# Mutations in a minibinder against a bacterial DUF488 family protein

An arginine stands out among the small alanines on one helix of the target, a bacterial DUF488 family protein. This helical face and a nearby stretch bearing a tryptophan, a lysine and aspartates make up most of the site for a 63-residue minibinder, which has an N-terminal loop and two helices.

Target sequence: MKPAIHLKRAYEAAAPADGRRVLIDGLWPRGLRKDALPLDDWIKDLAPSAALRQWFGHQTPRWPAFRERYLAELRGPSHQAQLRALLAQAGAGPLTLVYGARDTEHNNAVVLREALLALAAGGRGAA

Starting binder sequence: QPPWENDDGLSPKEKLEVALRSLLRSFRRNLRRNRGRNDEAFRAQRELYRDAFADLRAAIRAQ

A model of the two together, with the target as the first chain:
Amino acid sequence: MKPAIHLKRAYEAAAPADGRRVLIDGLWPRGLRKDALPLDDWIKDLAPSAALRQWFGHQTPRWPAFRERYLAELRGPSHQAQLRALLAQAGAGPLTLVYGARDTEHNNAVVLREALLALAAGGRGAA
Amino acid sequence: QPPWENDDGLSPKEKLEVALRSLLRSFRRNLRRNRGRNDEAFRAQRELYRDAFADLRAAIRAQ
């Protein structure tokens, strides 16, 4: 069964339909108080490395390379373990990846969702 | 402030151990909420937990 994984900017209002809400940025969203952002977890270790984030710098022409490099970071054993833990914790319910970036199409949450879906589709038992 | 915001000083192994404890708390909660349940969705989620525990323990040992 394909998991329901949604993306939502941190600055949008939380809703019950969001299900499990997890922040996956390496830095807290600017301008939000800690008590103003409802979260079930903040998993900084799944964010892009600081070097990769800084290199990308929201430069859209760099998006294809950013996506490939971030996916490569996520393939590491420690990242894969944490992705699997996240899927287990979400279960059949919706999981919402919360992110701060203004660009809704070219950001880390888009790539992380791809990695989670790939893991859910084929990672179990194959090894 | 939530403890997970202030753990930047933790070693990679310690971060994985925190993740493991969080997964265990989640698993215990899941068992309580689903007592007696044995449908396919529940069994699939249990397999995800089993695999996640195995992966986290292996990652910790590799540190």
């Amino acid at each position: 069964m394909k998991p329901a994984i949604h993306l939502k900017r941190a600055y949008e209002a939380a809703a019950p339909a969001d299900g499990r809400r997890v922040l996956i940025d390496g830095l807290w969203p600017r301008g939000l108080r800690k008590d103003a952002l409802p979260l079930d977890d903040w998993i900084k270790d799944l964010a892009p490395s600081a070097a990769l984030r800084q290199w990308f710098g929201h430069q859209t022409p760099r998006w294809p390379a950013f996506r490939e490099r971030y996916l490569a970071e996520l393939r590491g054993p420690s990242h894969q373990a944490q992705l699997r833990a996240l899927l287990a914790q979400a279960g059949a319910g919706p999981l919402t990846l919360v992110y701060g970036a203004r660009d809704t199409e070219h950001n880390n949450a888009v790539v992380l969702r791809e990695a989670l879906l790939a893991l859910a589709a084929g990672g179990r038992g194959a090894a | 402030q939530p403890p997970w915001e202030n753990d930047d000083g933790l070693s990679p192994k310690e971060k994985l151990e925190v993740a493991l404890r969080s997964l265990l708390r989640s698993f215990r909660r899941n068992l309580r909420r689903n007592r007696g349940r044995n449908d396919e969705a529940f069994r699939a989620q249990r397999e995800l937990y089993r695999d996640a525990f195995a992966d986290l323990r292996a990652a910790i040992r590799a540190q």

All structures and effects come from computational prediction, and none is confirmed by experiment. Each variant is built on and compared with the template, meaning the best design up to that point.

## L16A

Leu16, on the binder's first helix, rests against target Ser78 and Gln82. Shortening it to alanine is predicted to be strongly deleterious. Ala16 makes no lasting contact, and the salt bridge from binder Asp8 to target Lys44 also disappears. A methyl group is probably too short to reach the surface that leucine covers.

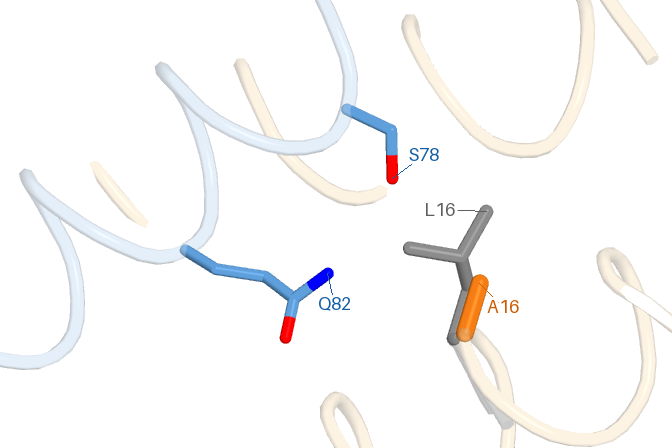
L16A beside target Ser78 and Gln82, with the old side chain in gray, the new one in orange and target residues in blue. Here and below, any dashes link polar atoms that lie close in one sampled model; some don't hold up in repeat predictions, and the text doesn't count them.

## L23Y

Further along the same helix, tyrosine replaces Leu23, which lies against target Ala85 and Gln89. Predicted binding is greatly reduced. The binder can no longer be placed reliably, so the new contacts are unknown. The large, rigid ring may not fit between the helices.

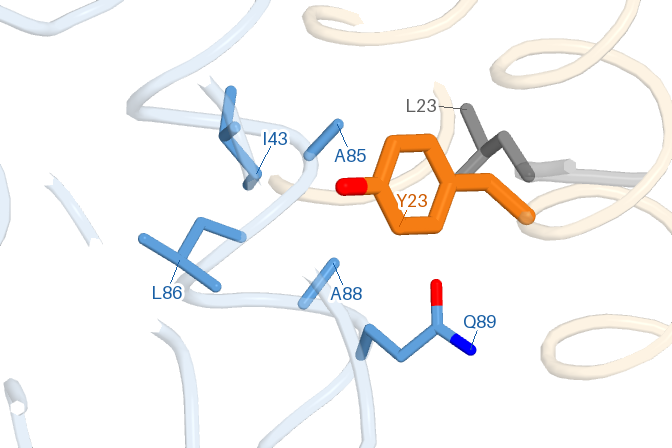
L23Y with target Ile43, Ala85, Leu86, Ala88 and Gln89.

## Q45M

Gln45, on the binder's second helix, hydrogen-bonds to the backbone of target Ala88 and touches Gly91. With methionine here, predicted binding is reduced. Met45 only grazes target Gly91. It is about as long as glutamine but lacks the amide, which points to the lost hydrogen bond as the cause.

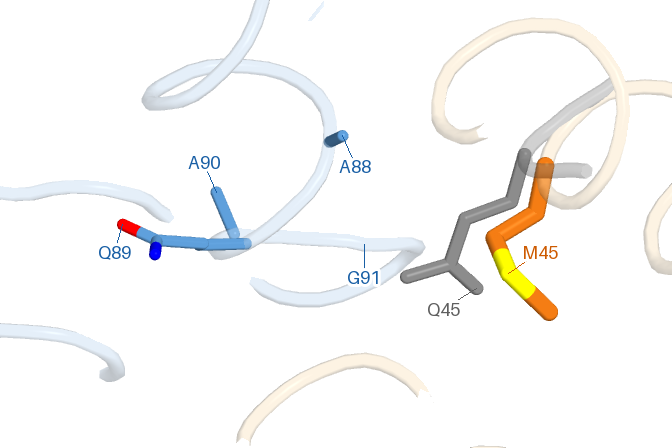
Q45M with target Ala88, Gln89, Ala90 and Gly91.

## A52I

This mutation enlarges Ala52, a second-helix residue seated against target Arg84 and Ala85. It is predicted to be deleterious, and the starting design remains the template. Ile52 touches target Ala81 as well as Arg84 and Ala85, but the binder sits differently. The branched side chain probably needs more room than the original arrangement allows.

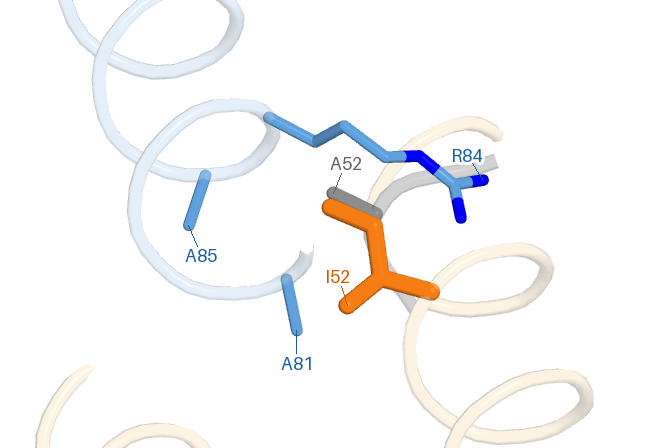
A52I with target Ala81, Arg84 and Ala85.

## A54R

Arginine replaces Ala54, which sits on the binder's second helix without a consistent target contact. Predicted binding is improved, and the variant becomes the template. Arg54 comes near target Arg84, a pairing of positive charges that would ordinarily repel, so the contacts do not explain the gain.

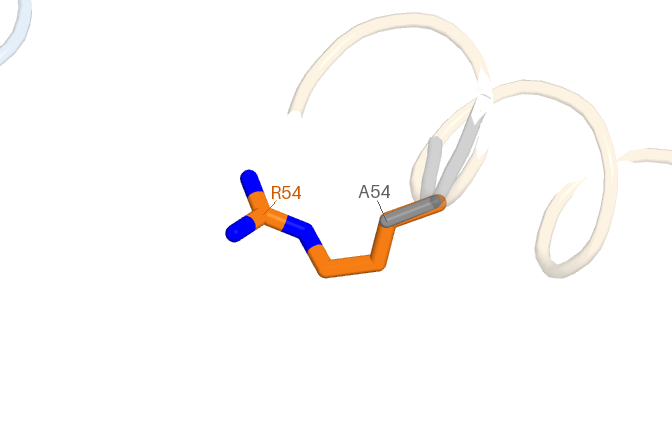
A54R, with no target residue near enough to be drawn.

## D55A

Neighboring binder Asp55 touches target Ala81 and forms a salt bridge with Arg84. Its mutation to alanine is predicted to be beneficial and is carried forward. Ala55 still meets Ala81, while binder Asp51 takes over the bridge. Binder Arg54 is no longer close to target Arg84, and binder Leu16 loses contact with target Gln82. Alanine may suit the small nonpolar Ala81 better because it brings no carboxylate that must shed water.

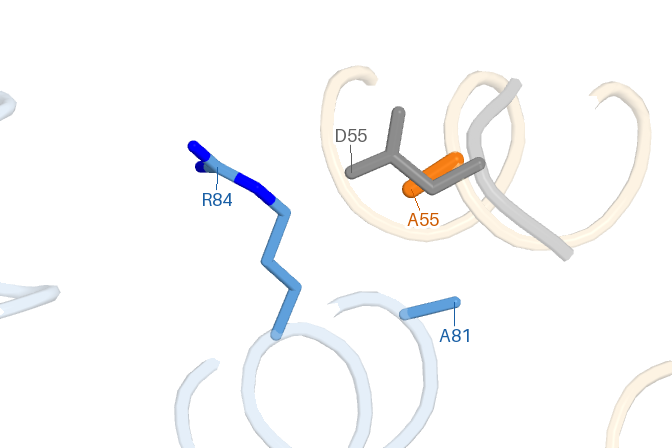
D55A with target Ala81 and Arg84.

## W4D

In the current template, Trp4 of the binder's loop lies across target Leu39, Asp40, Asp41 and Trp42. Exchanging it for aspartate leaves predicted binding essentially unchanged. Asp4 only brushes target Leu27, and the bridge from binder Asp51 to target Arg84 is lost. The broad tryptophan contact apparently contributes little, perhaps because this end of the chain is flexible.

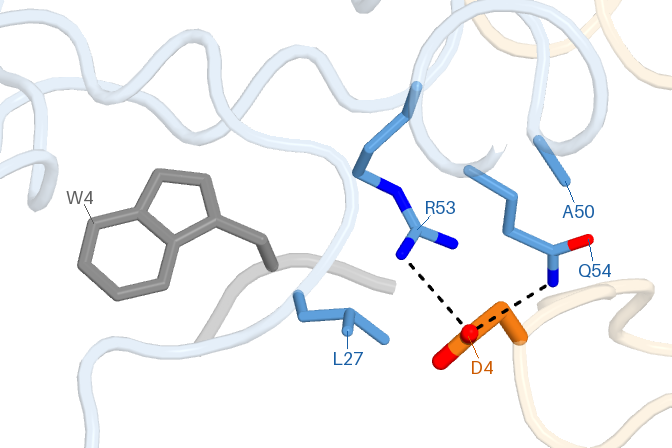
W4D, with the old binder laid onto the new pose, near target Leu27, Ala50, Arg53 and Gln54.

## L23E

Binder Leu23, still against target Ala85 and Gln89, is changed to glutamate. The mutation is predicted to be neutral, and the template keeps leucine. Glu23 maintains the Ala85 contact and hydrogen-bonds to Gln89. Together with L23Y, made on an earlier template, this suggests that size and shape matter more here than polarity.

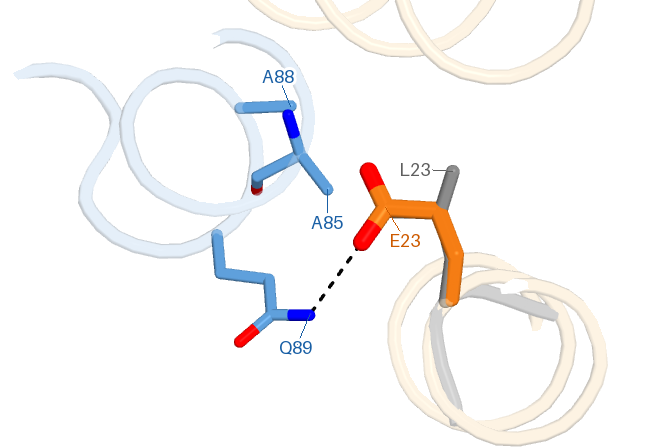
L23E with target Ala85, Ala88 and Gln89.

## D7T

Threonine replaces Asp7, a binder loop residue that forms a salt bridge with target Lys44 but also lies near the negative charge of target Asp45. Predicted binding is improved, so D7T joins the template. Thr7 hydrogen-bonds to Asp45. Binder Asp8 regains its bridge to target Lys44 and binder Ala19 meets target Gln82, while binder Asp51 loses its bridge to target Arg84. Trading a repulsion for a hydrogen bond is a likely reason for the gain, though the other shifts may contribute.

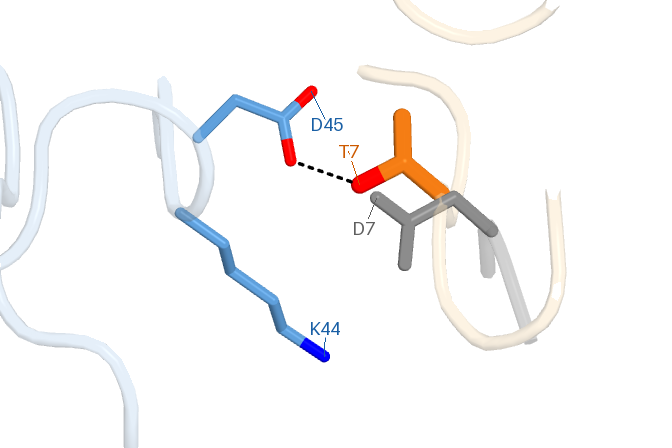
D7T with target Lys44 and Asp45.

## N6Q

Asn6 of the binder's loop makes only a glancing contact with target Lys44. Lengthening it to glutamine is predicted to be neutral. Gln6 finds no regular partner on the target, which suggests that the original contact is worth little.

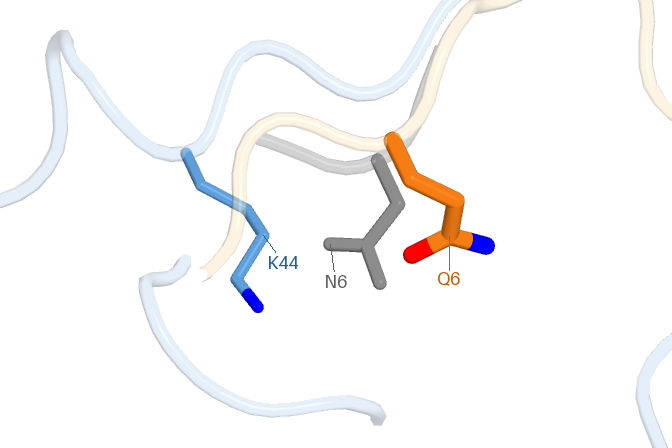
N6Q with target Lys44.

## A19H

Histidine takes the place of Ala19, a first-helix residue in contact with target Gln82. Predicted binding stays about the same. His19 lies against target Asp45 and Gln82 and hydrogen-bonds to both. The cost of removing water from these polar groups may cancel what the new bonds provide.

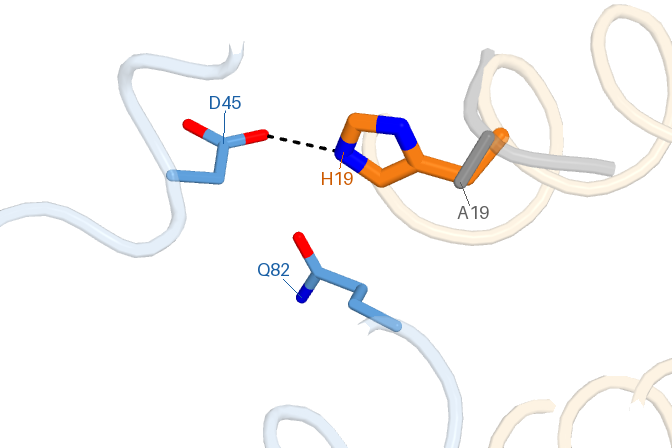
A19H with target Asp45 and Gln82.

## K15R

Lys15, on the binder's first helix, rests on target Asp45 and forms a salt bridge with it. The arginine variant shows no appreciable change in predicted binding. Arg15 preserves both interactions, although binder Thr7 loses its hydrogen bond to Asp45 and binder Ala19 parts from target Gln82. Either positive side chain seems able to serve the aspartate.

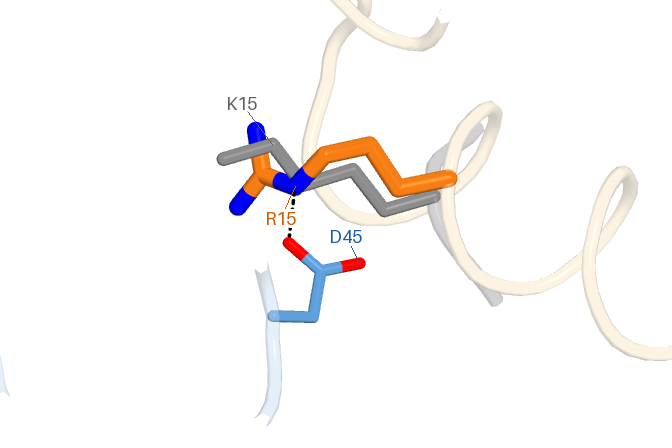
K15R with target Asp45.

## L48I

Leu48 of the binder's second helix covers target Ala88. Mutation to its isomer, isoleucine, is predicted to be neutral. Ile48 covers the same alanine, while the contacts of binder Thr7 and Ala19 with target Asp45 and Gln82 again drop out. This nonpolar contact appears to tolerate a shift in where the side chain branches.

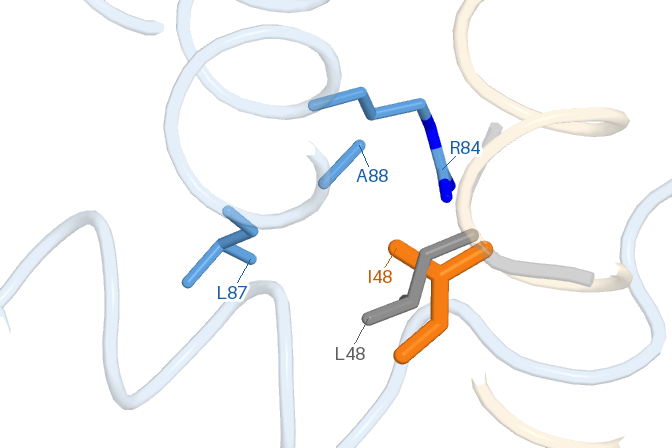
L48I with target Arg84, Leu87 and Ala88.

## A41I

This variant puts isoleucine at Ala41, a second-helix position with no persistent target contact. Predicted binding is effectively unchanged. Ile41 does not engage the target either, so the added bulk probably falls outside the interface.

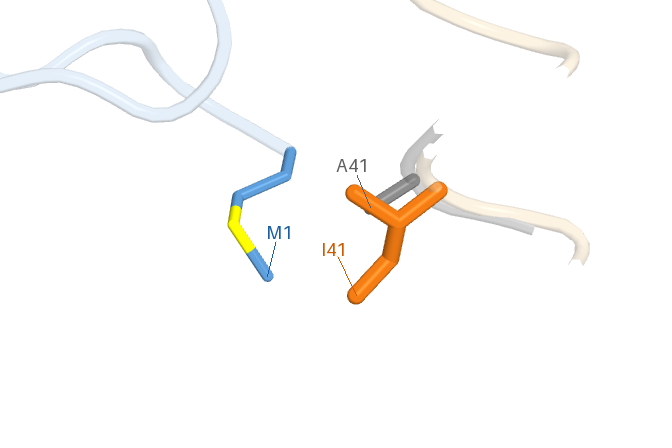
A41I with target Met1.

## D51N

Asp51, on the binder's second helix, now only skims target Arg84. Removing its charge with asparagine is predicted to be neutral. Asn51 makes the same marginal contact, suggesting that this template depends little on a negative charge here.

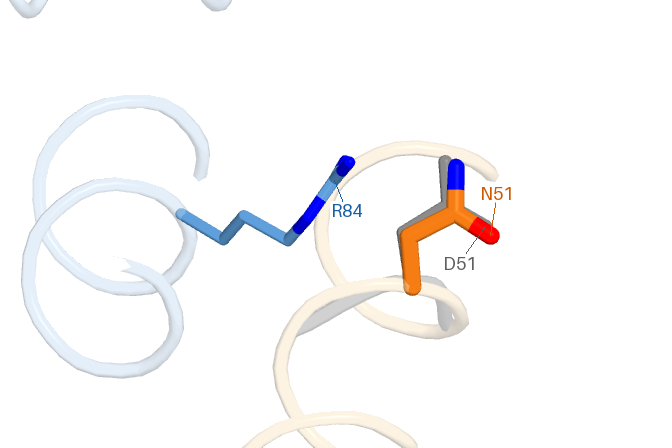
D51N with target Arg84.

## D51E

Glutamate keeps the charge of binder Asp51, which is in light contact with target Arg84, and extends its reach. Predicted binding remains level with the template. Glu51 does form a salt bridge with Arg84. Such a pair may yield little net benefit when water competes for both charges and long side chains must give up mobility.

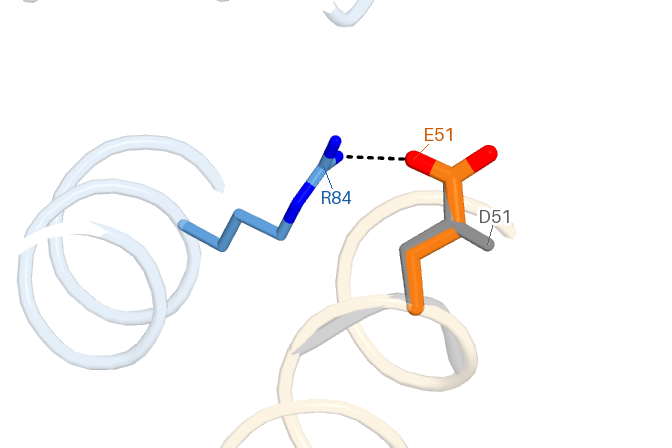
D51E with target Arg84.

## Q45N

Asparagine shortens binder Gln45, which hydrogen-bonds to the backbone of target Ala88 and lies against Gly91. The effect is predicted to be neutral. Asn45 gives up the Gly91 contact but holds the hydrogen bond. The contrast with the earlier methionine variant supports the inference that the amide matters more than side-chain length.

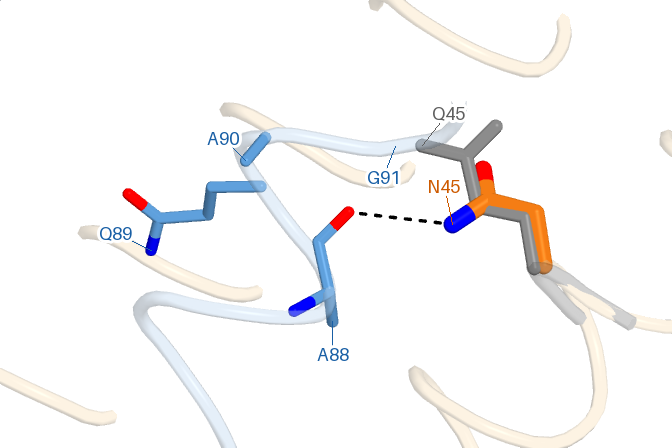
Q45N with target Ala88, Gln89, Ala90 and Gly91.

## N6Y

Binder Asn6, at the fringe of target Lys44, is mutated to tyrosine. There is no clear change in predicted binding. Tyr6 settles against target Trp42, but as with binder Trp4, an aromatic contact from the loop to this patch seems to add little.

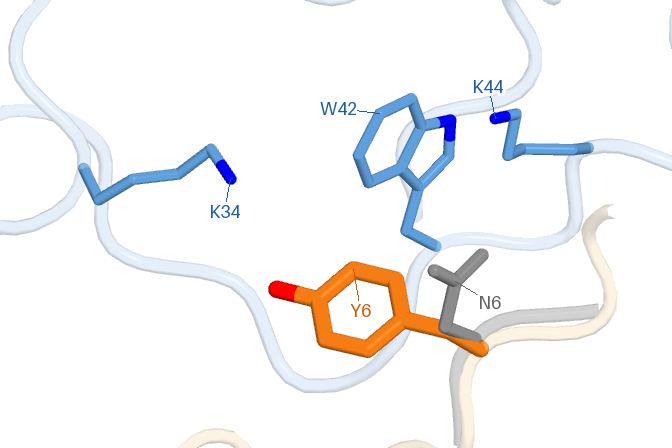
N6Y with target Lys34, Trp42 and Lys44.

## D8N

Asp8 of the binder's loop forms a salt bridge with target Lys44. Converting it to asparagine is predicted to be neutral, and the template is retained. Asn8 hydrogen-bonds to Lys44, while binder Thr7 and Ala19 lose their contacts with target Asp45 and Gln82. An uncharged acceptor is apparently an adequate partner for the lysine.

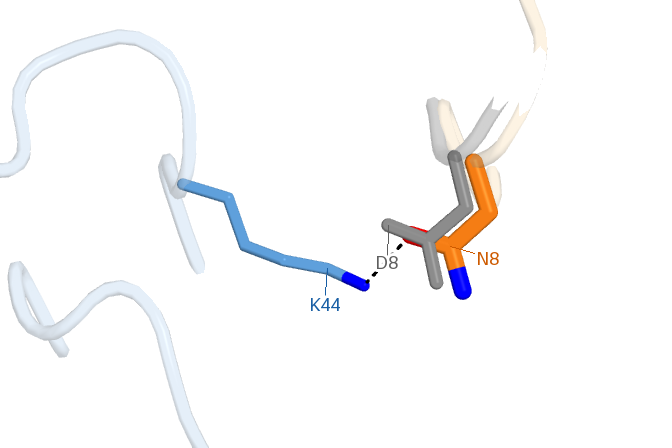
D8N with target Lys44.

## D7T, A54R and D55A together

The best design carries A54R, D55A and D7T, and its predicted binding is greatly improved over the start. Its interface is modelled with confidence.

Final binder sequence: QPPWENTDGLSPKEKLEVALRSLLRSFRRNLRRNRGRNDEAFRAQRELYRDAFRALRAAIRAQ

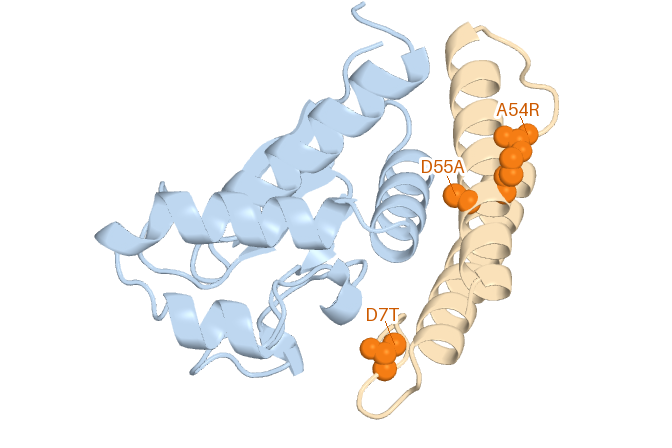
The whole final complex, with the target in pale blue, the binder in pale orange and side chains that differ from the start as orange spheres.

## What the target wants from a binder

The predictions favor a close fit of both binder helices against the target helix running from Ser78 to Gln89. On the first binder helix, position 16 needs enough reach to meet target Ser78 and Gln82, which leucine provides and alanine does not. Position 23 suits a medium-sized side chain against target Ala85 and Gln89, with leucine or glutamate accepted and tyrosine best avoided.

On the second binder helix, alanine is favored over isoleucine at position 52 and over aspartate at 55, opposite target Ala81, Arg84 and Ala85. Position 48 takes leucine or isoleucine over target Ala88. Position 45 favors an amide that can hydrogen-bond to the backbone of that alanine, which methionine cannot do. Binder Ser22, Ser26, Tyr49 and Leu56 also line this face, but their preferences are untested. Arginine is favored over alanine at position 54 for no reason evident in the contacts.

Near target Lys44 and Asp45, the predictions favor threonine over aspartate at binder position 7, and accept lysine or arginine at 15 and aspartate or asparagine at 8. A negative charge close to target Asp45 is probably best avoided. Aromatic contacts from binder positions 4 and 6, extra hydrogen bonds from 19 and a salt bridge from 51 leave predicted binding about the same, so a good fit between the helices appears to matter more than additional contacts.